User: The target is spore coat protein from Paenibacillus.

Target sequence: MDCDQNGQECGVTPEETKALLEQYLEDETEMLRSYTILAERIHHDNGLKTRLYNFAEGNAKRSKQLQEELEKYE

Starting antibody Fv: VH: QVQLVQSGAEVRKPGASVTVSCKTSGYTFTSHDMVWVRQAPGQGLEWMGVIFVRFDYAYFAQKFKGRVTLTRDTSTSTVFMELSSLRSDDTAIYYCARDASEDIGNPGSQVLDFWGQGTLVTVSS VL: DIVMTQSPLSLPVTPGEAASISCRSSQSLVKRNGYNVLDWYLQKPGQSPQLLIYLASNRDTGVPHRFSGSGSGTEFTLKISRVEAEDVGVYYCMQSGNKPTFGQGTKVEIK

This is the structural model for those sequences.
Amino acid sequence: MDCDQNGQECGVTPEETKALLEQYLEDETEMLRSYTILAERIHHDNGLKTRLYNFAEGNAKRSKQLQEELEKYE
Amino acid sequence: QVQLVQSGAEVRKPGASVTVSCKTSGYTFTSHDMVWVRQAPGQGLEWMGVIFVRFDYAYFAQKFKGRVTLTRDTSTSTVFMELSSLRSDDTAIYYCARDASEDIGNPGSQVLDFWGQGTLVTVSS
Amino acid sequence: DIVMTQSPLSLPVTPGEAASISCRSSQSLVKRNGYNVLDWYLQKPGQSPQLLIYLASNRDTGVPHRFSGSGSGTEFTLKISRVEAEDVGVYYCMQSGNKPTFGQGTKVEIK
């Protein structure tokens, strides 16, 4: 955390931002796999199966967006 | 029976692009992701990237970012790997390999249970 | 990136002998669920790689029982109890996490 001693709000540096976004991308990708594998194994609750696939689709969309943001730091 | 059949050998000049296809059969295409691995002559195996076939999302080894694109066509059950800005050290056999996914059931792993026959891409001036 | 180091890199064997290949990772391969994301592949001469062992110790379908995998964390071993002529080729370990990496390969050949 980078804090400005002259009364400005605390913030994050570009280096810290990049590191956090990289961590979030790994987390999103791991959850994508987790939801997908569970959804494919559910045979007793079609509603939950569909919801888990929707969660995985959300992970994929956010992963693409995070990749786009991270390209700005390369 | 699971089969991964790749397109034929390619010859390119430096700076060009190449696309290798991987046509699948014998399983539900969207239930398994596809990995690409290459092997330079006389060298070991090198993971390039993966495409999540259901969601058309892909990510890559750092050295290939910006040069490799993975896509798929669900109507033909085919995955495509395009490598651009080719260099002579991109000469290699390129493999598609299926992620076992639900068959093994371990999130966070890429167990490669079936492999294509390989496609030789030669980059020469 | 996780570095995978195999030893030996060359392993000449007499048919009927046991063989052992080690694989070391630069980071622990144990996932939260207790599994080790370490797999073994064999590439026979002129062929595509084929899966032998997944998640450290599980044989793939059709793999002979003379192949066994063991290890945890950062150190893993593939053993062949009695090498046969058909076992020649290059053996690779791979950490199979989010961005997989292969070991350098161990060439097993009949001497």
């Amino acid at each position: 955390m980078d804090c400005d001693q002259n009364g400005q709000e605390c913030g994050v540096t570009p280096e810290e931002t990049k590191a956090l976004l990289e961590q979030y991308l790994e987390d999103e990708t791991e959850m994508l796999r987790s939801y997908t594998i569970l959804a494919e194994r559910i045979h007793h609750d079609n509603g939950l199966k569909t919801r888990l696939y929707n969660f995985a689709e959300g992970n994929a969309k956010r992963s693409k967006q995070l990749q786009e943001e991270l390209e700005k730091y390369e | 029976q699971v089969q991964l059949v790749q397109s034929g050998a390619e010859v390119r000049k430096p700076g060009a692009s190449v696309t290798v296809s991987c046509k699948t059969s014998g399983y539900t295409f969207t239930s398994h992701d596809m990995v690409w691995v290459r092997q330079a002559p006389g060298q070991g195996l090198e993971w390039m990237g993966v495409i999540f076939v259901r969601f058309d999302y892909a990510y890559f080894a750092q050295k290939f970012k910006g040069r490799v694109t993975l896509t798929r066509d669900t109507s033909t059950s085919t995955v495509f790997m395009e490598l651009s800005s080719l260099r002579s050290d991109d000469t290699a056999i390129y493999y598609c390999a299926r992620d076992a996914s639900e068959d093994i059931g371990n999130p966070g792993s890429q167990v490669l249970d079936f492999w294509g026959q390989g496609t030789l891409v030669t980059v020469s001036s | 990136d996780i570095v995978m180091t195999q030893s030996p890199l060359s392993l000449p064997v007499t048919p009927g002998e046991a063989a052992s290949i080690s694989c070391r990772s630069s980071q622990s391969l144990v996932k939260r669920n207790g599994y080790n994301v370490l797999d073994w592949y064999l590439q026979k001469p002129g062929q595509s790689p084929q899966l032998l062992i997944y998640l450290a110790s599980n044989r793939d379908t059709g793999v002979p029982h003379r192949f066994s995998g063991s290890g945890s964390g950062t150190e893993f071993t593939l053993k062949i109890s009695r090498v046969e002529a058909e076992d020649v080729g290059v053996y690779y370990c791979m950490q199979s996490g989010n961005k997989p990496t292969f070991g350098q390969g161990t060439k097993v050949e009949i001497k």

Reply: All structures and binding effects discussed here are computed predictions, not experimental findings.

User: Numbering each chain sequentially, with H: and L: for the antibody's heavy and light chains and no prefix for the target, rate H:Y57R with H:G108P: helps, hurts, or neutral?

Reply: Predicted to hurt badly. In CDR-H2, H:Y57 hydrogen-bonds to T29 and lies against L32, S63, K64 and Q67, while H:G108 in CDR-H3 has no lasting contact. The variant cannot be placed reliably on the target. Losing the ring or stiffening the loop could each be responsible.

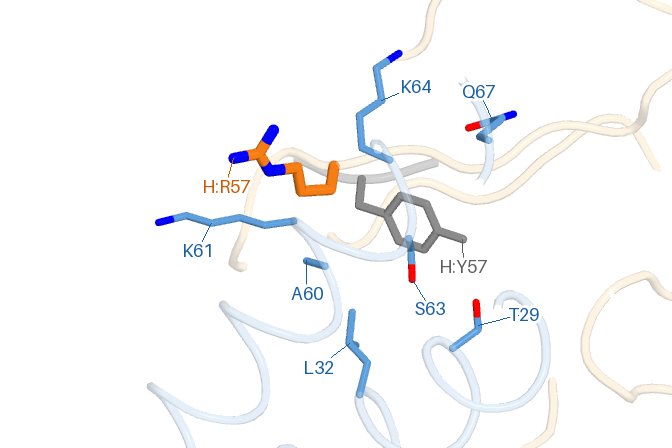
H:Y57R near T29, L32, K64 and Q67, with the old side chain gray, the new one orange and target residues blue. In every panel, a dashed line is a polar contact in that particular model; only those that persist from model to model count as bonds in the text.

User: Does H:S31K with H:R54W make the association less stable?

Reply: Yes, it is predicted to become less stable. H:R54 forms a salt bridge with E40 and rests on Y53, and tryptophan keeps neither contact. H:31, in CDR-H1, only grazes E40 either way. Elsewhere, L:N98 gains a hydrogen bond to R33 and H:Y57 leaves L32. The lost charge pair is a likely cause, though this variant does not isolate it.

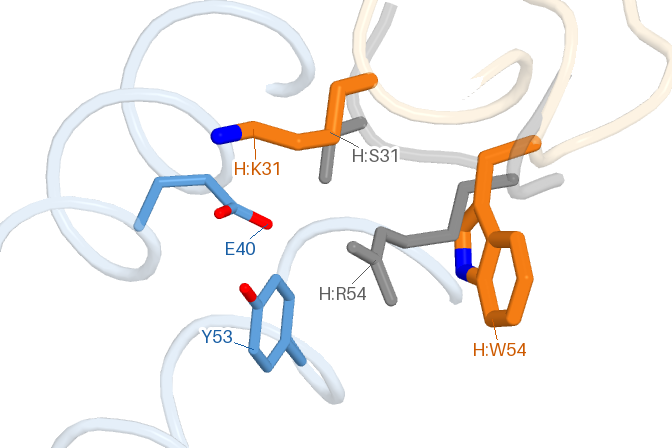
H:R54W and H:S31K beside E40 and Y53.

User: Tell me whether H:Y57F with H:S109D affects binding.

Reply: It doesn't appear to in the predictions. Phenylalanine loses the T29 hydrogen bond and the L32 contact but lies against T29, S63, K64 and Q67. H:109 still just brushes R33. The tyrosine hydroxyl seems dispensable, although a new hydrogen bond from L:N98 to T29 may compensate.

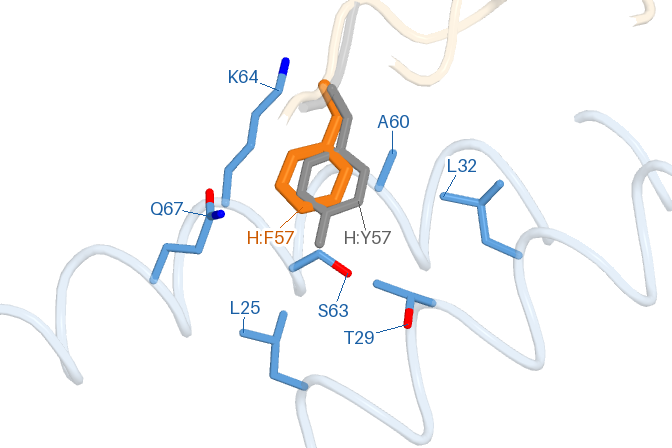
H:Y57F among T29, S63, K64 and Q67.

User: Is binding worse or better with H:D56N and H:I104P?

Reply: Neither; predicted binding is about the same. H:56 loses its backbone hydrogen bond to K64, while H:104 goes from grazing R41 to nestling against I37 and L38. Hydrogen bonds also appear from H:Y57 to Q67, H:S101 to R41 and H:S109 to R33, without a net benefit.

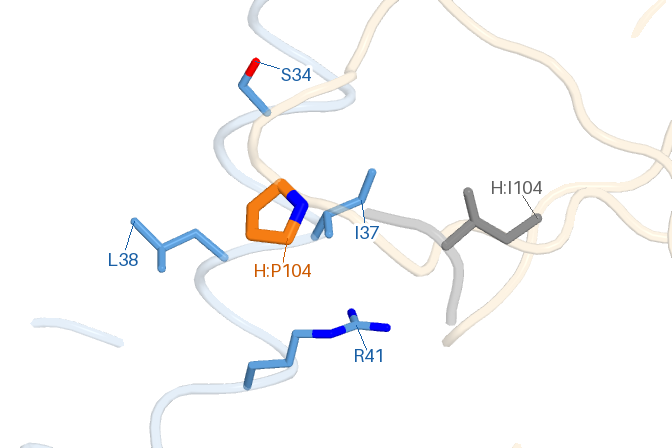
H:I104P near I37, L38 and R41, with the old binder overlaid on the new pose.

User: Sort H:R54F with H:Y59N: stronger binder, weaker binder, or no change.

Reply: Weaker binder, as modelled. H:F54 keeps the Y53 contact but cannot pair with E40, and H:59 trades packing against T29 for a hydrogen bond to Q67. H:D56 and H:Y57 also let go of K64 and L32, respectively. New polar contacts, including a salt bridge from L:K31 to E26, apparently fail to cover these losses.

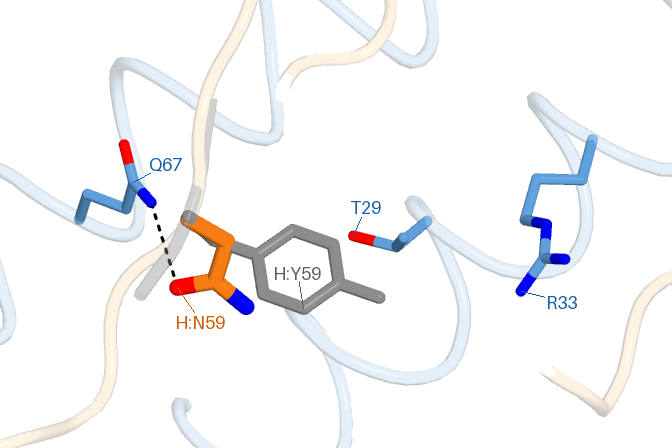
H:Y59N near T29, R33 and Q67.

User: Is H:R54I alone a gain or a loss?

Reply: A predicted loss. Isoleucine still touches Y53, but the E40 salt bridge is gone and no other contact changes. This suggests that the position needs arginine's charge and reach, which hydrophobic packing cannot replace.

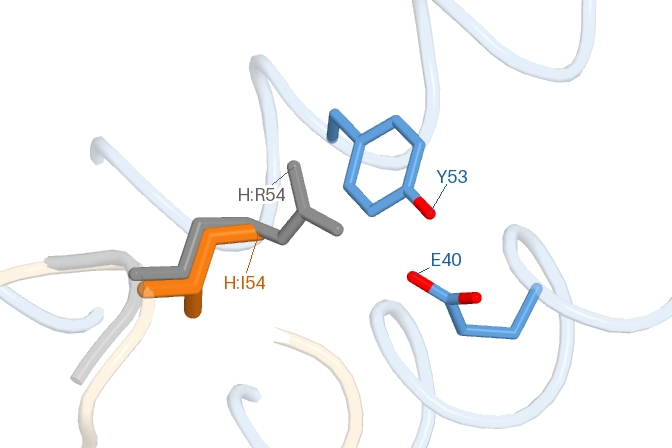
H:R54I beside E40 and Y53.

User: Rate H:Y57Q: helps, hurts, or neutral?

Reply: Predicted to hurt. Glutamine touches only A60, giving up tyrosine's T29 hydrogen bond and broad packing. Neighbours gain contacts with L25, Q67 and E74, but H:F52 leaves R33 and H:D56 leaves K64. Since phenylalanine is tolerated here, the aromatic ring is probably what matters.

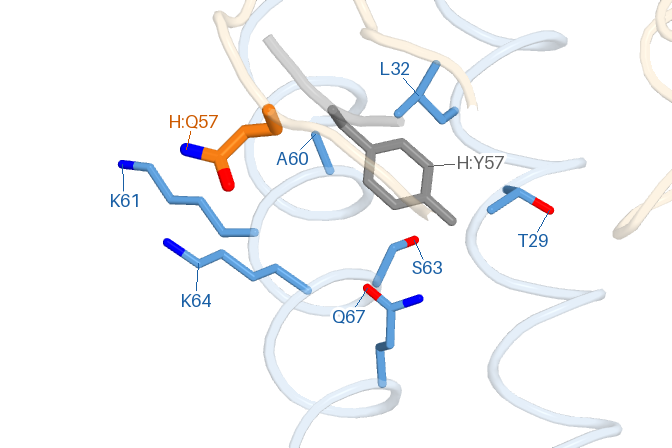
H:Y57Q among T29, L32, A60 and K64.

User: Does H:F55M make the association less stable?

Reply: Yes, its computed stability falls. H:F55 sits against L32, A56, E57 and A60, and methionine swaps A60 for Y53. Gains elsewhere, including a salt bridge from H:D33 to R33, do not rescue it. A flat, rigid ring plausibly covers this alanine-lined patch better than a flexible chain.

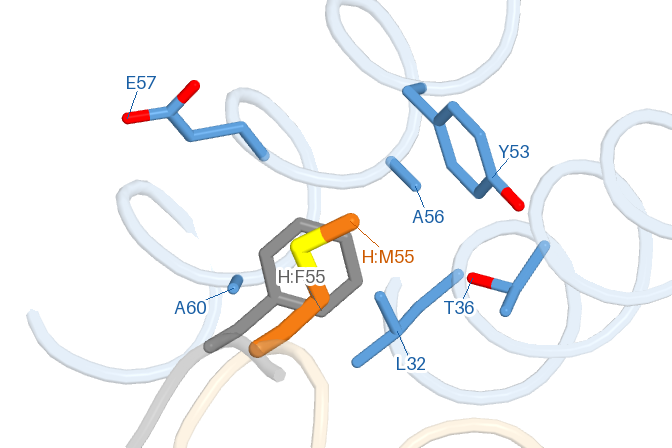
H:F55M among L32, Y53, A56, E57 and A60.

User: Tell me whether H:D56F affects binding.

Reply: It isn't predicted to. Both residues make a backbone hydrogen bond to K64, which probably explains why such different side chains serve equally well.

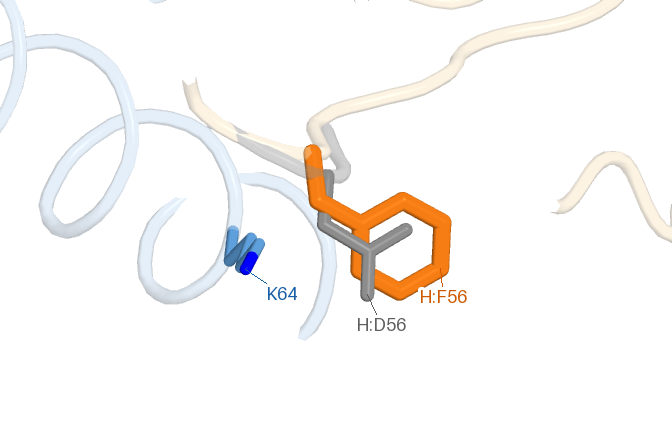
H:D56F beside K64.

User: Is binding worse or better with H:H32Y and H:F55Y?

Reply: Better, by prediction, and this variant replaces the starting design as the incumbent. H:Y55 keeps the ring's contacts and adds both packing and a hydrogen bond with T36. H:32 has no stable contact before or after. H:E102 also gains a salt bridge to R41, while H:Y57 leaves L32. The hydroxyl reaching T36 is an attractive explanation, but neither substitution is tested alone.

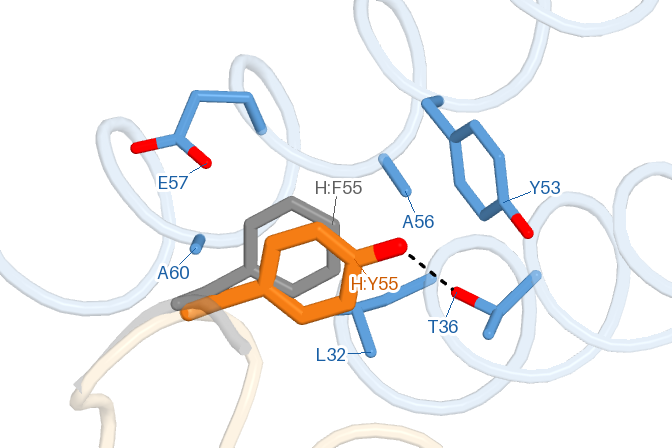
H:F55Y among L32, T36, A56, E57 and A60.

User: Sort H:S31P with H:Y55R: stronger binder, weaker binder, or no change.

Reply: A much weaker predicted binder than the incumbent. Proline settles against E40, which serine only grazes. H:R55 keeps the T36 hydrogen bond and pairs with E57, but stops packing against T36 and A60, and H:E102 loses its R41 salt bridge. The new charge pair may be a poor exchange for the ring, or proline may strain CDR-H1.

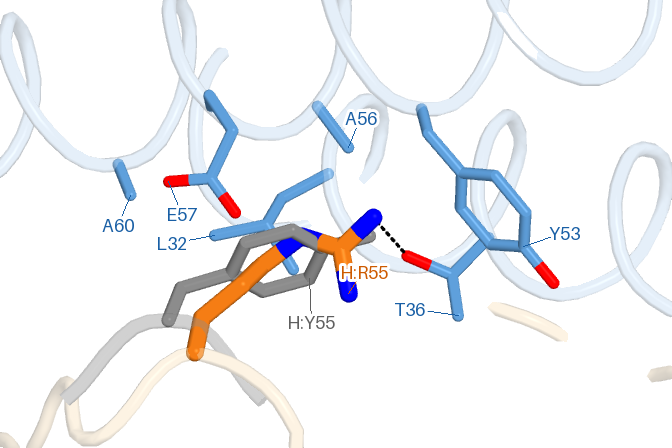
H:Y55R near T36, E57 and A60.

User: In your view, is H:S31L with H:R54H a gain or a loss?

Reply: A loss, going by the predictions. Leucine makes closer contact with E40, but histidine gives up both E40 and Y53 and merely brushes E57. H:Y55 loses its packing against T36, while L:K31 pairs with E26. This again fits a need for the H:R54 salt bridge.

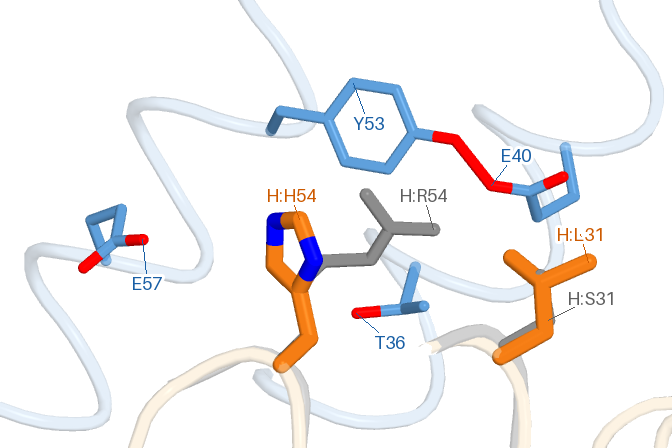
H:R54H and H:S31L near E40, Y53 and E57.

User: Rate H:E102V: helps, hurts, or neutral?

Reply: Predicted to help, so it joins the incumbent. This CDR-H3 glutamate pairs with R41 but also crowds the negatively charged E40. Valine keeps the E40 packing and the backbone hydrogen bond to R41. H:D103 gains a backbone hydrogen bond to R41 as H:P107 loses one to R33. Relieving the repulsion seems to outweigh losing the salt bridge.

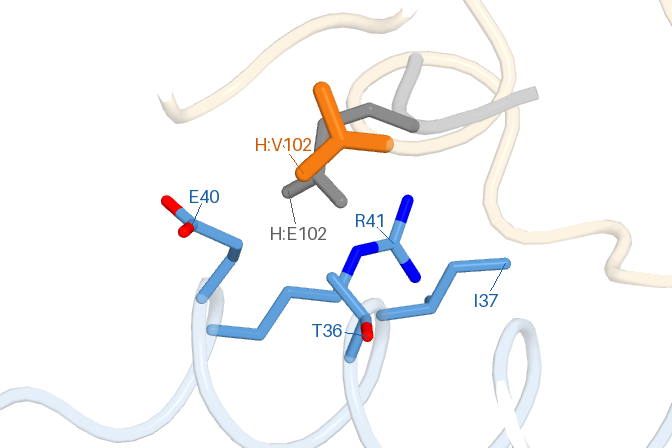
H:E102V beside I37, E40 and R41.

User: Does H:V111I make the association less stable?

Reply: No, expected stability is about the same. Neither side chain engages the target consistently from this CDR-H3 position, so the incumbent keeps valine.

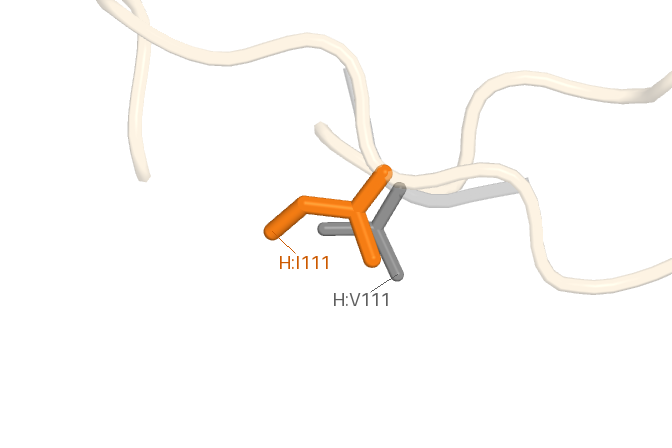
H:V111I, with no target residue close enough to draw.

User: Tell me whether L:Y35N affects binding.

Reply: It doesn't appear to, as modelled. This CDR-L1 position has no lasting target contact with either residue, so the ring presumably adds little to the interface.

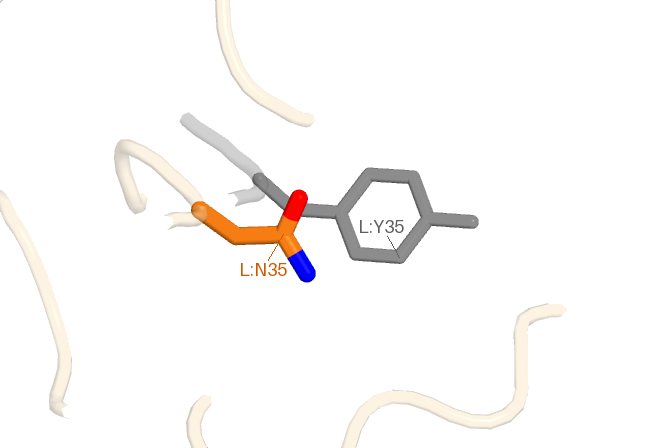
L:Y35N, with no target residue near enough to show.

User: Is binding worse or better with H:V53P and H:G108Y?

Reply: Predicted binding is better, and both enter the incumbent. H:Y108 rests against E30, where glycine makes no stable contact, and salt bridges form from H:D33 and H:D99 to R33, the latter also present at the start. H:53 stays off the target, though proline might steady CDR-H2. The credit cannot be divided between them.

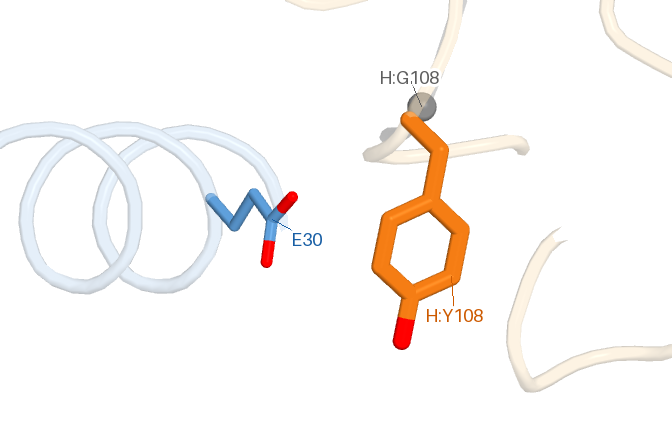
H:G108Y beside E30.

User: Sort H:Y59W: stronger binder, weaker binder, or no change.

Reply: Weaker binder, by prediction. Tyrosine lies against T29, whereas tryptophan contacts L25 instead. Asparagine here also loses T29, so tyrosine's fit to that residue may be what counts.

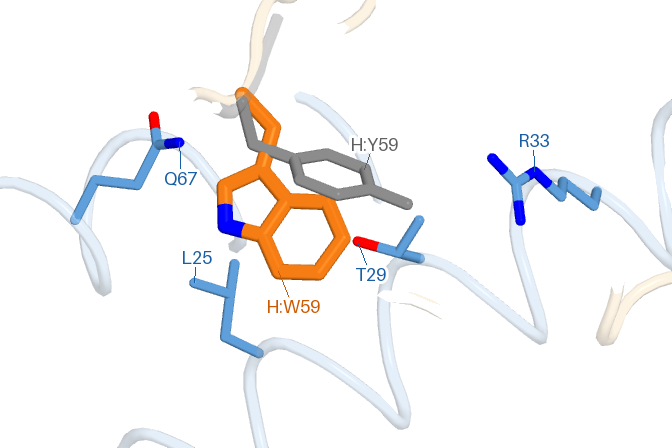
H:Y59W near L25, T29 and R33.

User: Which design comes out best overall?

Reply: The incumbent carrying H:H32Y, H:V53P, H:F55Y, H:E102V and H:G108Y. It is predicted to bind far better than the start, with a confidently modelled interface.

Final sequence: VH: QVQLVQSGAEVRKPGASVTVSCKTSGYTFTSYDMVWVRQAPGQGLEWMGVIFPRYDYAYFAQKFKGRVTLTRDTSTSTVFMELSSLRSDDTAIYYCARDASVDIGNPYSQVLDFWGQGTLVTVSS VL: DIVMTQSPLSLPVTPGEAASISCRSSQSLVKRNGYNVLDWYLQKPGQSPQLLIYLASNRDTGVPHRFSGSGSGTEFTLKISRVEAEDVGVYYCMQSGNKPTFGQGTKVEIK

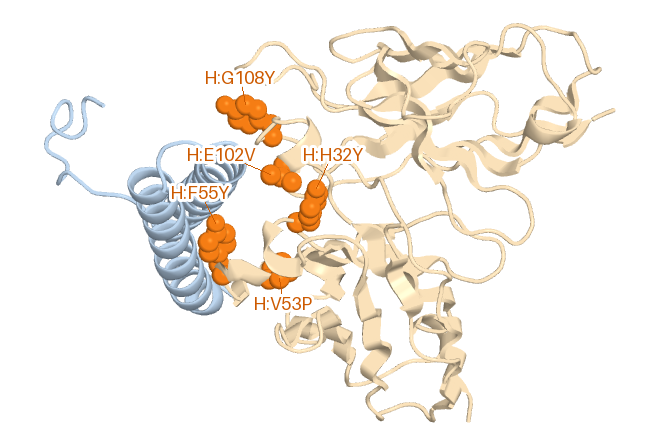
The whole final complex, with the target pale blue, the binder pale orange and the substituted side chains as orange spheres.

User: What does this target want from a binder?

Reply: The predictions favor an aromatic CDR-H2 laid across the target's helices: H:F52 on T29, L32 and R33, H:Y55 over A56 and A60 with a hydrogen bond to T36, tyrosine or phenylalanine at H:57, and H:Y59 on T29. Backbone hydrogen bonds hold K64 and Q67, leaving freedom in the H:56 side chain.

They also favor matched charges, with H:R54 facing E40, the acidic H:D33 and H:D99 facing R33, and a neutral residue such as valine at H:102. CDR-H3 adds packing through H:P107, H:Y108 and H:Q110, while the light chain makes little contact.

They argue against replacing H:R54, removing the rings at H:55 or H:57, enlarging H:Y59 to tryptophan, and placing an acid next to E40.